# Fitting an antibody to a patch on MoeB

A phenylalanine juts from a helix near the start of the target chain, with hydrophobic neighbors beside it and lysines and arginines nearby. It marks our site on the molybdopterin biosynthesis protein MoeB from Stappiaceae, and the binder is an antibody Fv. All structures and binding effects here are computed, and none has been tested experimentally.

Target sequence: MKISKLFSLFARFDRLSPGDAYEGSLRGDVTIIDVRTPNEWKATGSPKSSRRICQNDKDFEAAVLGLLEAAPDTTLALSCLSGSRAKSAARRLRKVGLTNLKIVEGGISKWVQGGLPVDT

Starting antibody: VH: EVQLVESGAEVKKPGSSVKVSCMASGGTFSRLALSWVRQAPGQGLEWMGGIFALTGIINYAQKFQGRVTITADASTSTVYMELSSLRSEDTAVYYCARMVDSGNDDYPSAAMDVWGQGTTVTVSS VL: QSALTQPASLSGSPGQSITISCSGSSSNDAMDYAISWYQQHPGKAPKLIIYDNSKRPSGVSDRLSGSKSGTTASLTISGLQAEDEADYYCSSLSRSEVGVFGGGTKLTVL

Predicted structure:
């Protein structure tokens, strides 16, 4: 059975638990992106080691692509409050050609609930 | 809003090829995923293939594999479909249509939400 | 030979409700994914009327509704009107082909 590469544009995204995303970030295999707003970052902090790139920024896609210049094989794990905005951001990134995209399950909420460290 | 405008009607001889164009406007061409769908007189819709414009990733329906070629030209915001070795049964209206996902989190989903006006290709001897 | 099976024709009287079925087979994966429906009047391009099994695009009448249960999807048209006379196609994707259409249903309003 041949699986079409075009099918991937419509496939759902794989998820990472907060713990797996954190461990992957420490190894350098995963880059966590906090796609929330600056006010939300200020209010809660962000997942430790994450990159803060607001999905509402007009340069969102370019900023994310810039990360890949230094680490082209990294898995991009998108995080928001609980998951839905991260999926919307991932769909946008898929449409600019990125394929190694995952969602941090439960976003910052589950991250904090699991006792993982945050950056303020 | 995206609009799709196709090239004009064509009359072709058996054994020749036809190349139909679909010009996109009103959106970002590099983000366009586009299908080609044909309809013979009195018949149903038949998916021929699709392309993602940014990467050139394609998928052809098995029935047309080896005869159909889909390409994209970002400089003109145009997608092309070329069908070779034409036969009389290739007489049809050829549509281009934008594919979008529905945003469904639970399973894959695609829909064709914007359609070109159709290009009539007549193959006759 | 379509991966999705529809009745070839149906008819109804003005004011009735009618349901068009769309079913897959165990030999393909088209019914594993979301179903869309298209309406086509003679001489016109198809128009998307239902996506994601049951959602309507902006501007599509609420008389049209979609559902999916198991291996069967359904399009229901309530309060049948003359303008509902058209051809109707269900569509899905599969892992091997991103576009899959049913054979179509000609709806006649008598």

H: and L: mark the antibody's heavy and light chains, each numbered sequentially; unprefixed residues belong to MoeB. Each design is made from the best so far, called the template.

## Design 1: L:R95K

L:Arg95, in CDR-L3, rests against Ile3 and Phe7 and forms a backbone hydrogen bond with Ser4. What does lysine do here?

Prediction: The design scores level with the template, which stays. Lysine keeps the same contacts, probably because they need a long side chain and a well-placed backbone more than arginine's tip.

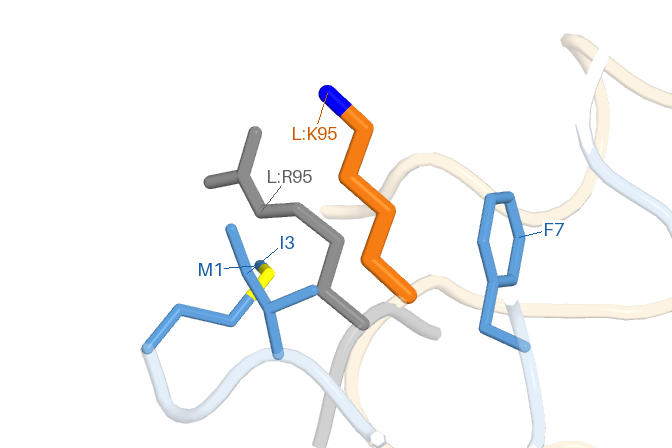
L:R95K, with the old side chain in gray, the new one in orange, and target residues Met1, Ile3 and Phe7 in blue. The close-ups each come from a single predicted structure, whose polar contacts are dashed; the text follows the consensus of the predictions, so the two can differ.

## Design 2: H:M99W

H:Met99, in CDR-H3, lies against Phe10. How does tryptophan compare?

Prediction: It scores below the template and is dropped. The antibody cannot be placed reliably, so the new contacts are unknown. The rigid double ring may be too bulky here.

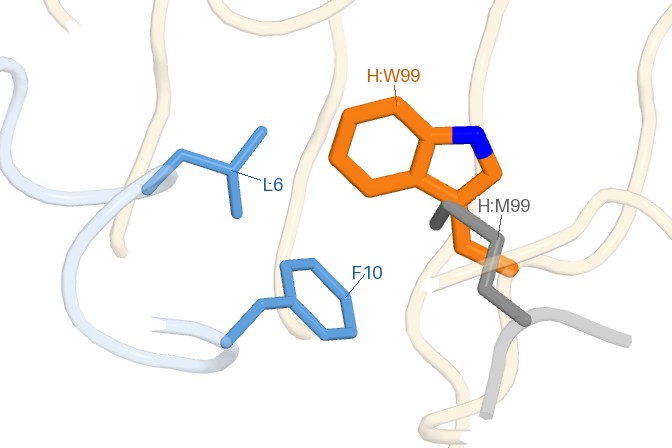
H:M99W near Leu6 and Phe10.

## Design 3: H:A33V

H:Ala33, in CDR-H1, only grazes Leu9 and Phe10. What happens with valine?

Prediction: Valine scores above the template and is carried forward. It now packs against Phe10, suggesting that its extra methyl groups fill space beside the ring.

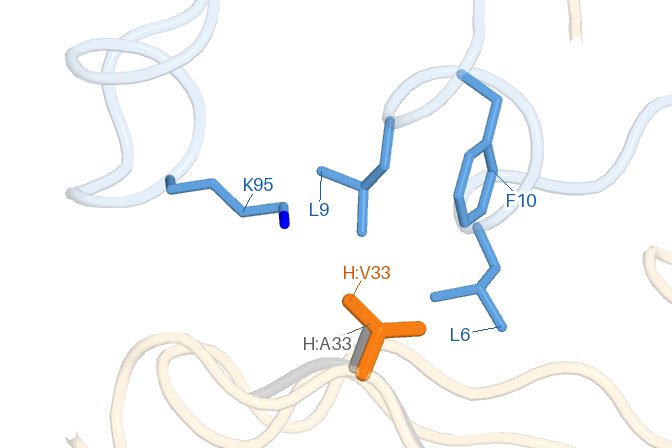
H:A33V with Leu6, Leu9, Phe10 and Lys95.

## Design 4: H:R31S/H:L54I/L:S96V

H:Arg31 in CDR-H1 forms a salt bridge with Glu61, H:Leu54 in CDR-H2 meets Val96, and L:Ser96 in CDR-L3 brushes Lys2 and Ser4. How do serine, isoleucine and valine fare?

Prediction: Together they score below the template and are discarded. H:Ser31 touches Lys95, H:Ile54 keeps Val96, and L:Val96 reaches Met1. Losing the salt bridge, along with a backbone hydrogen bond from H:Gly103 to Arg91, may outweigh the added packing.

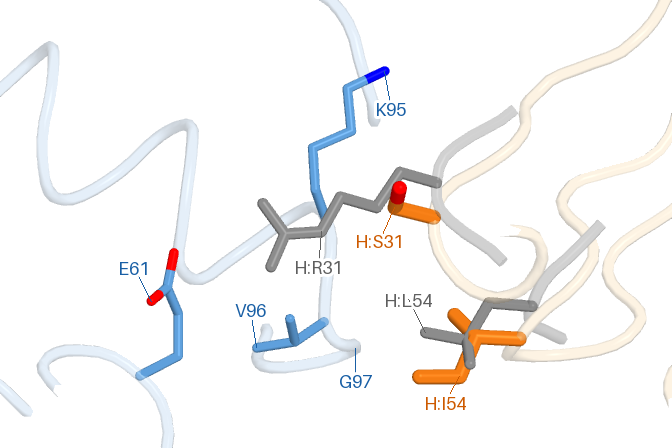
H:R31S/H:L54I with Glu61, Lys95 and Val96.

## Design 5: H:D105M/H:Y107L

In CDR-H3, H:Asp105 touches Lys87 and pairs with the charge of Arg91, while H:Tyr107 skims Arg12. What follows from methionine and leucine?

Prediction: The pair scores above the template and replaces it. H:Met105 lies against Phe13, Lys87 and Arg91, while H:Leu107 stays peripheral. H:Asp106 gains a salt bridge to Lys87, though H:Asp101 loses its bridge to Arg94. Methionine plausibly suits the aromatic ring and the hydrocarbon stems of the basic residues, but neither substitution is tested alone.

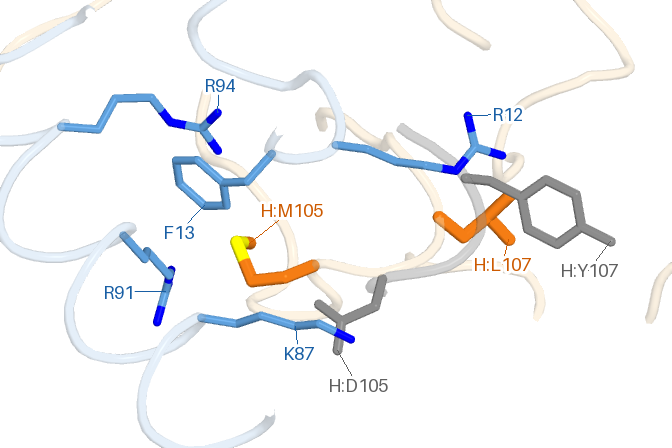
H:D105M/H:Y107L with Arg12, Phe13, Lys87 and Arg91.

## Design 6: H:F52W/H:V100F

H:Phe52 in CDR-H2 sits against Leu9, and H:Val100 in CDR-H3 just reaches Phe10. What do larger, aromatic side chains do?

Prediction: This design scores below the template, which stands. H:Trp52 keeps Leu9 and adds Arg94, Lys95 and Gly97, but H:Phe100 finds no lasting partner and H:Asp106 loses its backbone hydrogen bond to Arg12. The added bulk may shift CDR-H3.

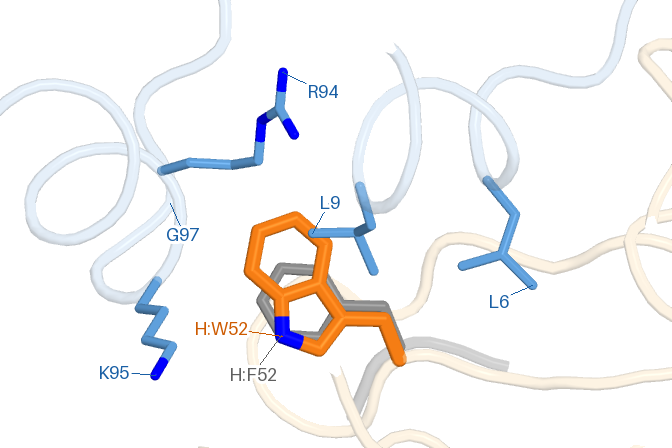
H:F52W with Leu9, Arg94, Lys95 and Gly97.

## Design 7: H:I51Y/L:L93M

H:Ile51 in CDR-H2 has marginal contact with Leu6, while L:Leu93 in CDR-L3 presses on Phe7 and Phe10. How do tyrosine and methionine compare?

Prediction: They score below the template and are left behind. The contacts are essentially unchanged and do not explain the result.

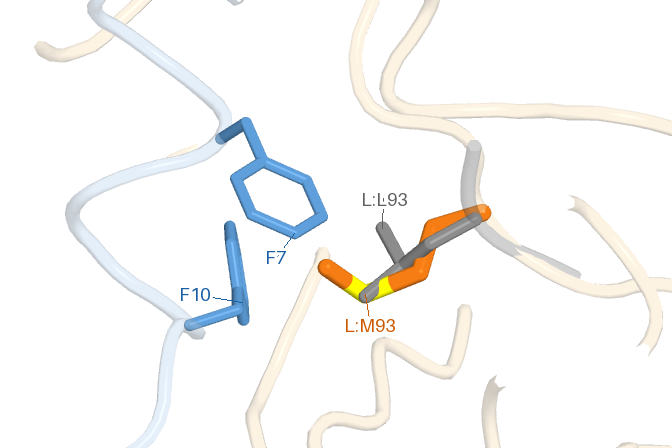
L:L93M beside Phe7 and Phe10.

## Design 8: H:G50S/H:M99L/H:A111I

H:Gly50 in CDR-H2 grazes Leu6. In CDR-H3, H:Met99 meets Phe10 and H:Ala111 has no consistent target contact. What comes of serine, leucine and isoleucine?

Prediction: Scoring above the template, this design takes its place. The new residues keep much the same contacts, and H:Met105 leaves Lys87, so the interface offers no clear explanation. Better packing within the antibody is one possibility.

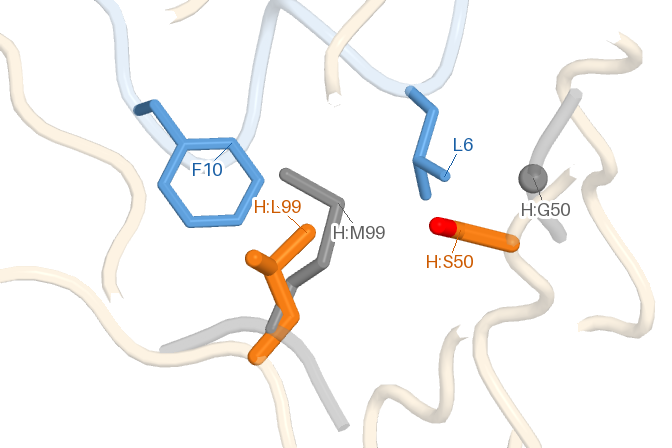
H:G50S/H:M99L with Leu6 and Phe10.

## Design 9: L:S94W

L:Ser94, in CDR-L3, lightly touches Phe7. What if it becomes tryptophan?

Prediction: The design scores far below the template and is dropped. Tryptophan makes no stable target contact, and neighboring L:Arg95 loses both Ile3 and its backbone bond to Ser4. The large ring probably displaces the loop.

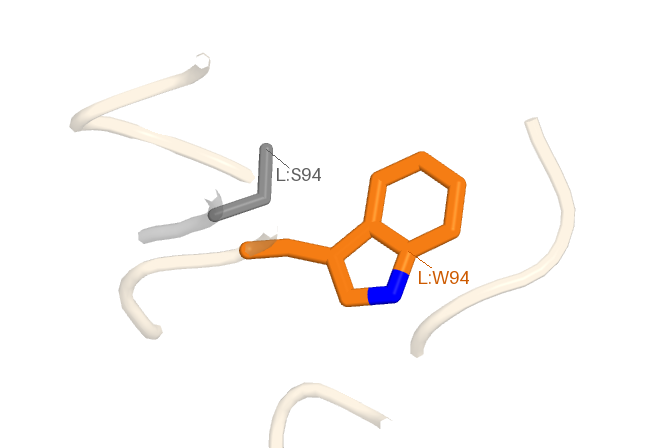
L:S94W, with no target residue close enough to draw.

## Design 10: H:L54I/H:D101S/H:G103A

H:Leu54 contacts Val96. In CDR-H3, H:Asp101 touches Phe10 and now forms a salt bridge with Arg91, which H:Gly103 brushes. How do isoleucine, serine and alanine perform?

Prediction: They score far below the template, which is retained. H:Ile54 and H:Ala103 keep the old contacts, and H:Ser101 still meets Phe10 and hydrogen-bonds to Arg91. Neutral hydrogen bonds may be a poor replacement for the charge pair, although the other substitutions could contribute.

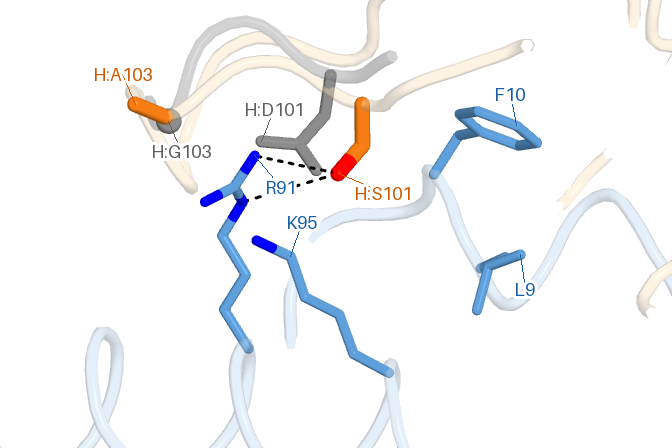
H:D101S/H:G103A with Phe10 and Arg91.

## Design 11: H:F52D/H:L54P

H:Phe52 lies against Leu9 and Lys95, and H:Leu54 against Val96. What do aspartate and proline do in CDR-H2?

Prediction: The pair scores far below the template and is set aside. H:Asp52 gains a salt bridge to Lys95, but H:Pro54 loses Val96. Farther away, H:Asn59 loses its hydrogen bond to Ser4, and H:Met105 leaves Phe13 and Arg91. Such widespread changes suggest that the antibody sits differently.

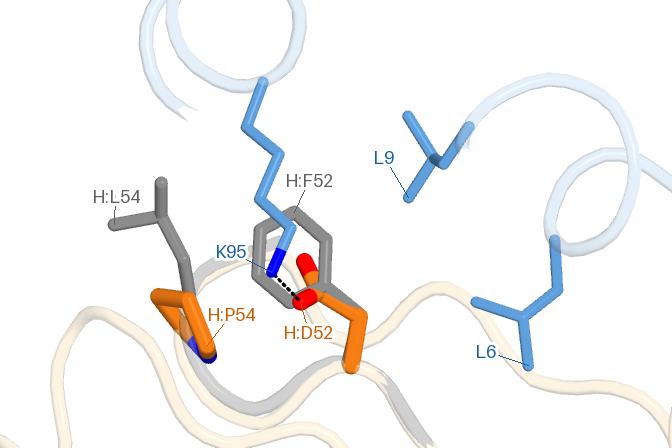
H:F52D/H:L54P with Leu6, Leu9 and Lys95, the old binder overlaid on the new pose.

## Design 12: H:D101A

H:Asp101 touches Phe10 and offers its negative charge to Arg91. What happens with alanine as the only substitution?

Prediction: Alanine scores far below the template, so aspartate stays. The Phe10 contact survives, but the Arg91 contact disappears, as does the H:Asp106 backbone bond to Arg12. Together with design 10, this points to the charge as important.

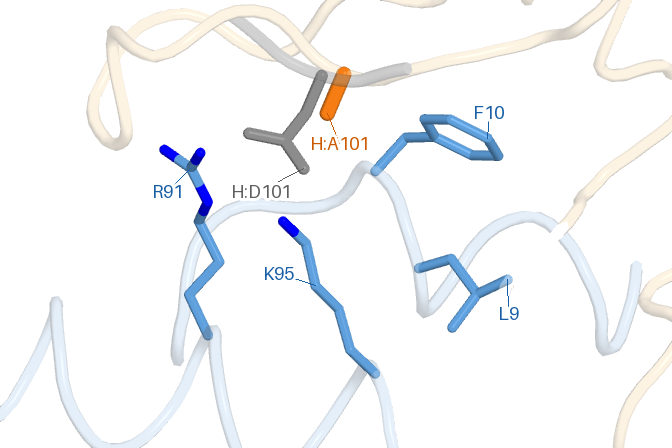
H:D101A with Phe10 and Arg91.

## Design 13: H:S50R/H:N59T/L:Y33K

In CDR-H2, H:Ser50 skims Leu6, while H:Asn59 contacts Leu6 and hydrogen-bonds to Ser4. L:Tyr33, in CDR-L1, leans on Phe7. How do arginine, threonine and lysine fare?

Prediction: The combination scores far below the template and is not kept. No reliable binding arrangement emerges. New positive charges may be unwelcome at a hydrophobic patch with a basic rim.

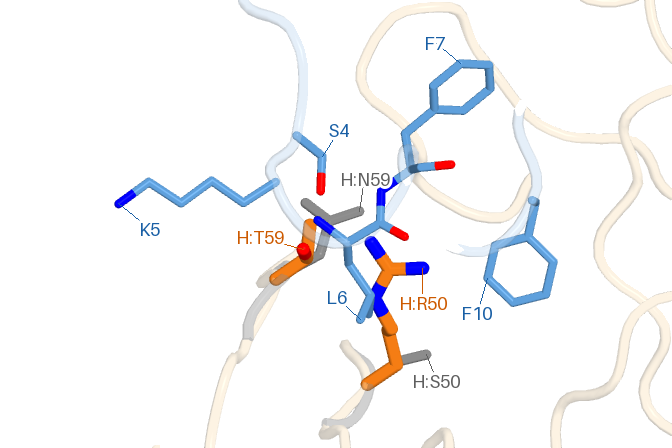
H:S50R/H:N59T with Ser4, Leu6 and Phe7, the variant overlaid on the template's pose.

## Design 14: H:A110M/L:Y33V/L:R95S

H:Ala110 in CDR-H3 meets Phe10, L:Tyr33 meets Phe7, and L:Arg95 engages Ile3, Ser4 and Phe7. What results from methionine, valine and serine?

Prediction: This design scores far below the template and is discarded. Its placement is too uncertain to read contacts from. Crowding at Phe10 and reduced cover over Phe7 are both possible causes.

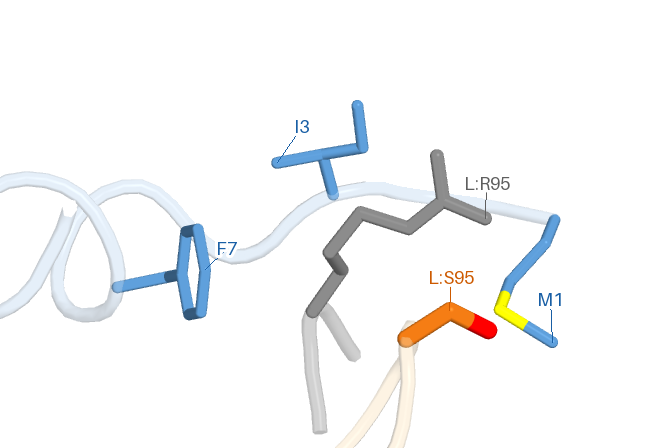
L:R95S with Met1, Ile3 and Phe7, the variant overlaid on the template's pose.

## Design 15: H:G103L/H:P108A

In CDR-H3, H:Gly103 grazes Arg91 and H:Pro108 rests on Ala11 and Arg12. What do leucine and alanine change?

Prediction: They score far below the template, which stays. H:Leu103 reaches Ser88, while H:Ala108 keeps only Ala11. H:Met105 trades Arg91 for Arg15 and Lys87, and H:Asp106 loses its Lys87 salt bridge. Glycine and proline strongly influence backbone shape, so the loop may have rearranged.

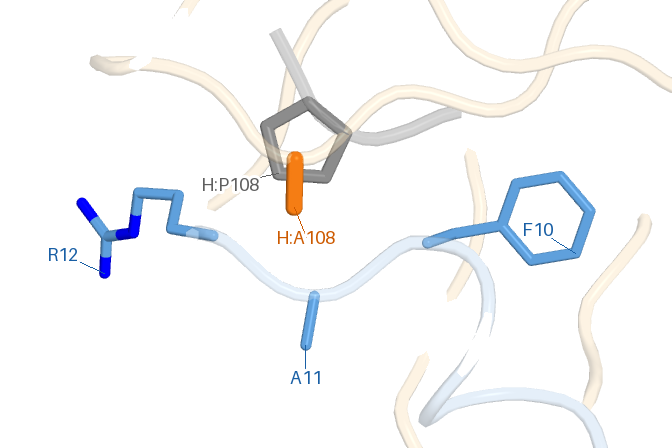
H:P108A with Phe10, Ala11 and Arg12.

## What this site wants

Design 8 is the overall best and scores far above the start, with a confidently predicted interface. It carries H:A33V/H:G50S/H:M99L/H:D105M/H:Y107L/H:A111I.

Final antibody: VH: EVQLVESGAEVKKPGSSVKVSCMASGGTFSRLVLSWVRQAPGQGLEWMGSIFALTGIINYAQKFQGRVTITADASTSTVYMELSSLRSEDTAVYYCARLVDSGNMDLPSAIMDVWGQGTTVTVSS VL: QSALTQPASLSGSPGQSITISCSGSSSNDAMDYAISWYQQHPGKAPKLIIYDNSKRPSGVSDRLSGSKSGTTASLTISGLQAEDEADYYCSSLSRSEVGVFGGGTKLTVL

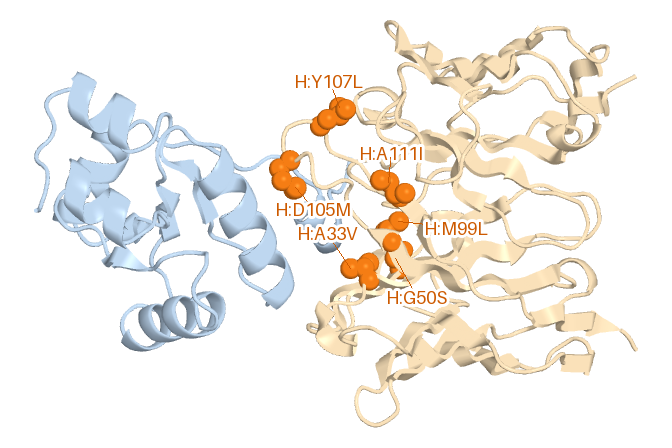
The final complex, with MoeB in pale blue, the antibody in pale orange, and side chains changed from the start as orange spheres.

The predictions favor snug hydrophobic cover over Leu6, Phe7 and Phe10. Modest side chains at H:33, H:99, H:110, L:93 and L:98 suit this patch, and valine at H:33 is the only gain shown in isolation. Aromatic L:Tyr33 and H:Phe52 extend the cover, along with aliphatic H:Leu54 and H:Ile57. H:Asn59 and the backbone at L:95 hold Ser4, with either arginine or lysine serving at the latter position.

At the basic rim, the predictions favor a mixture: acidic H:Asp101 facing Arg91, H:Asp106 facing Lys87, and nonpolar H:Met105 reaching Phe13. They disfavor neutralizing H:Asp101 and placing tryptophan at H:99 or L:94. More tentatively, the combined substitutions argue against adding charges at the hydrophobic patch or replacing the glycine and proline of CDR-H3.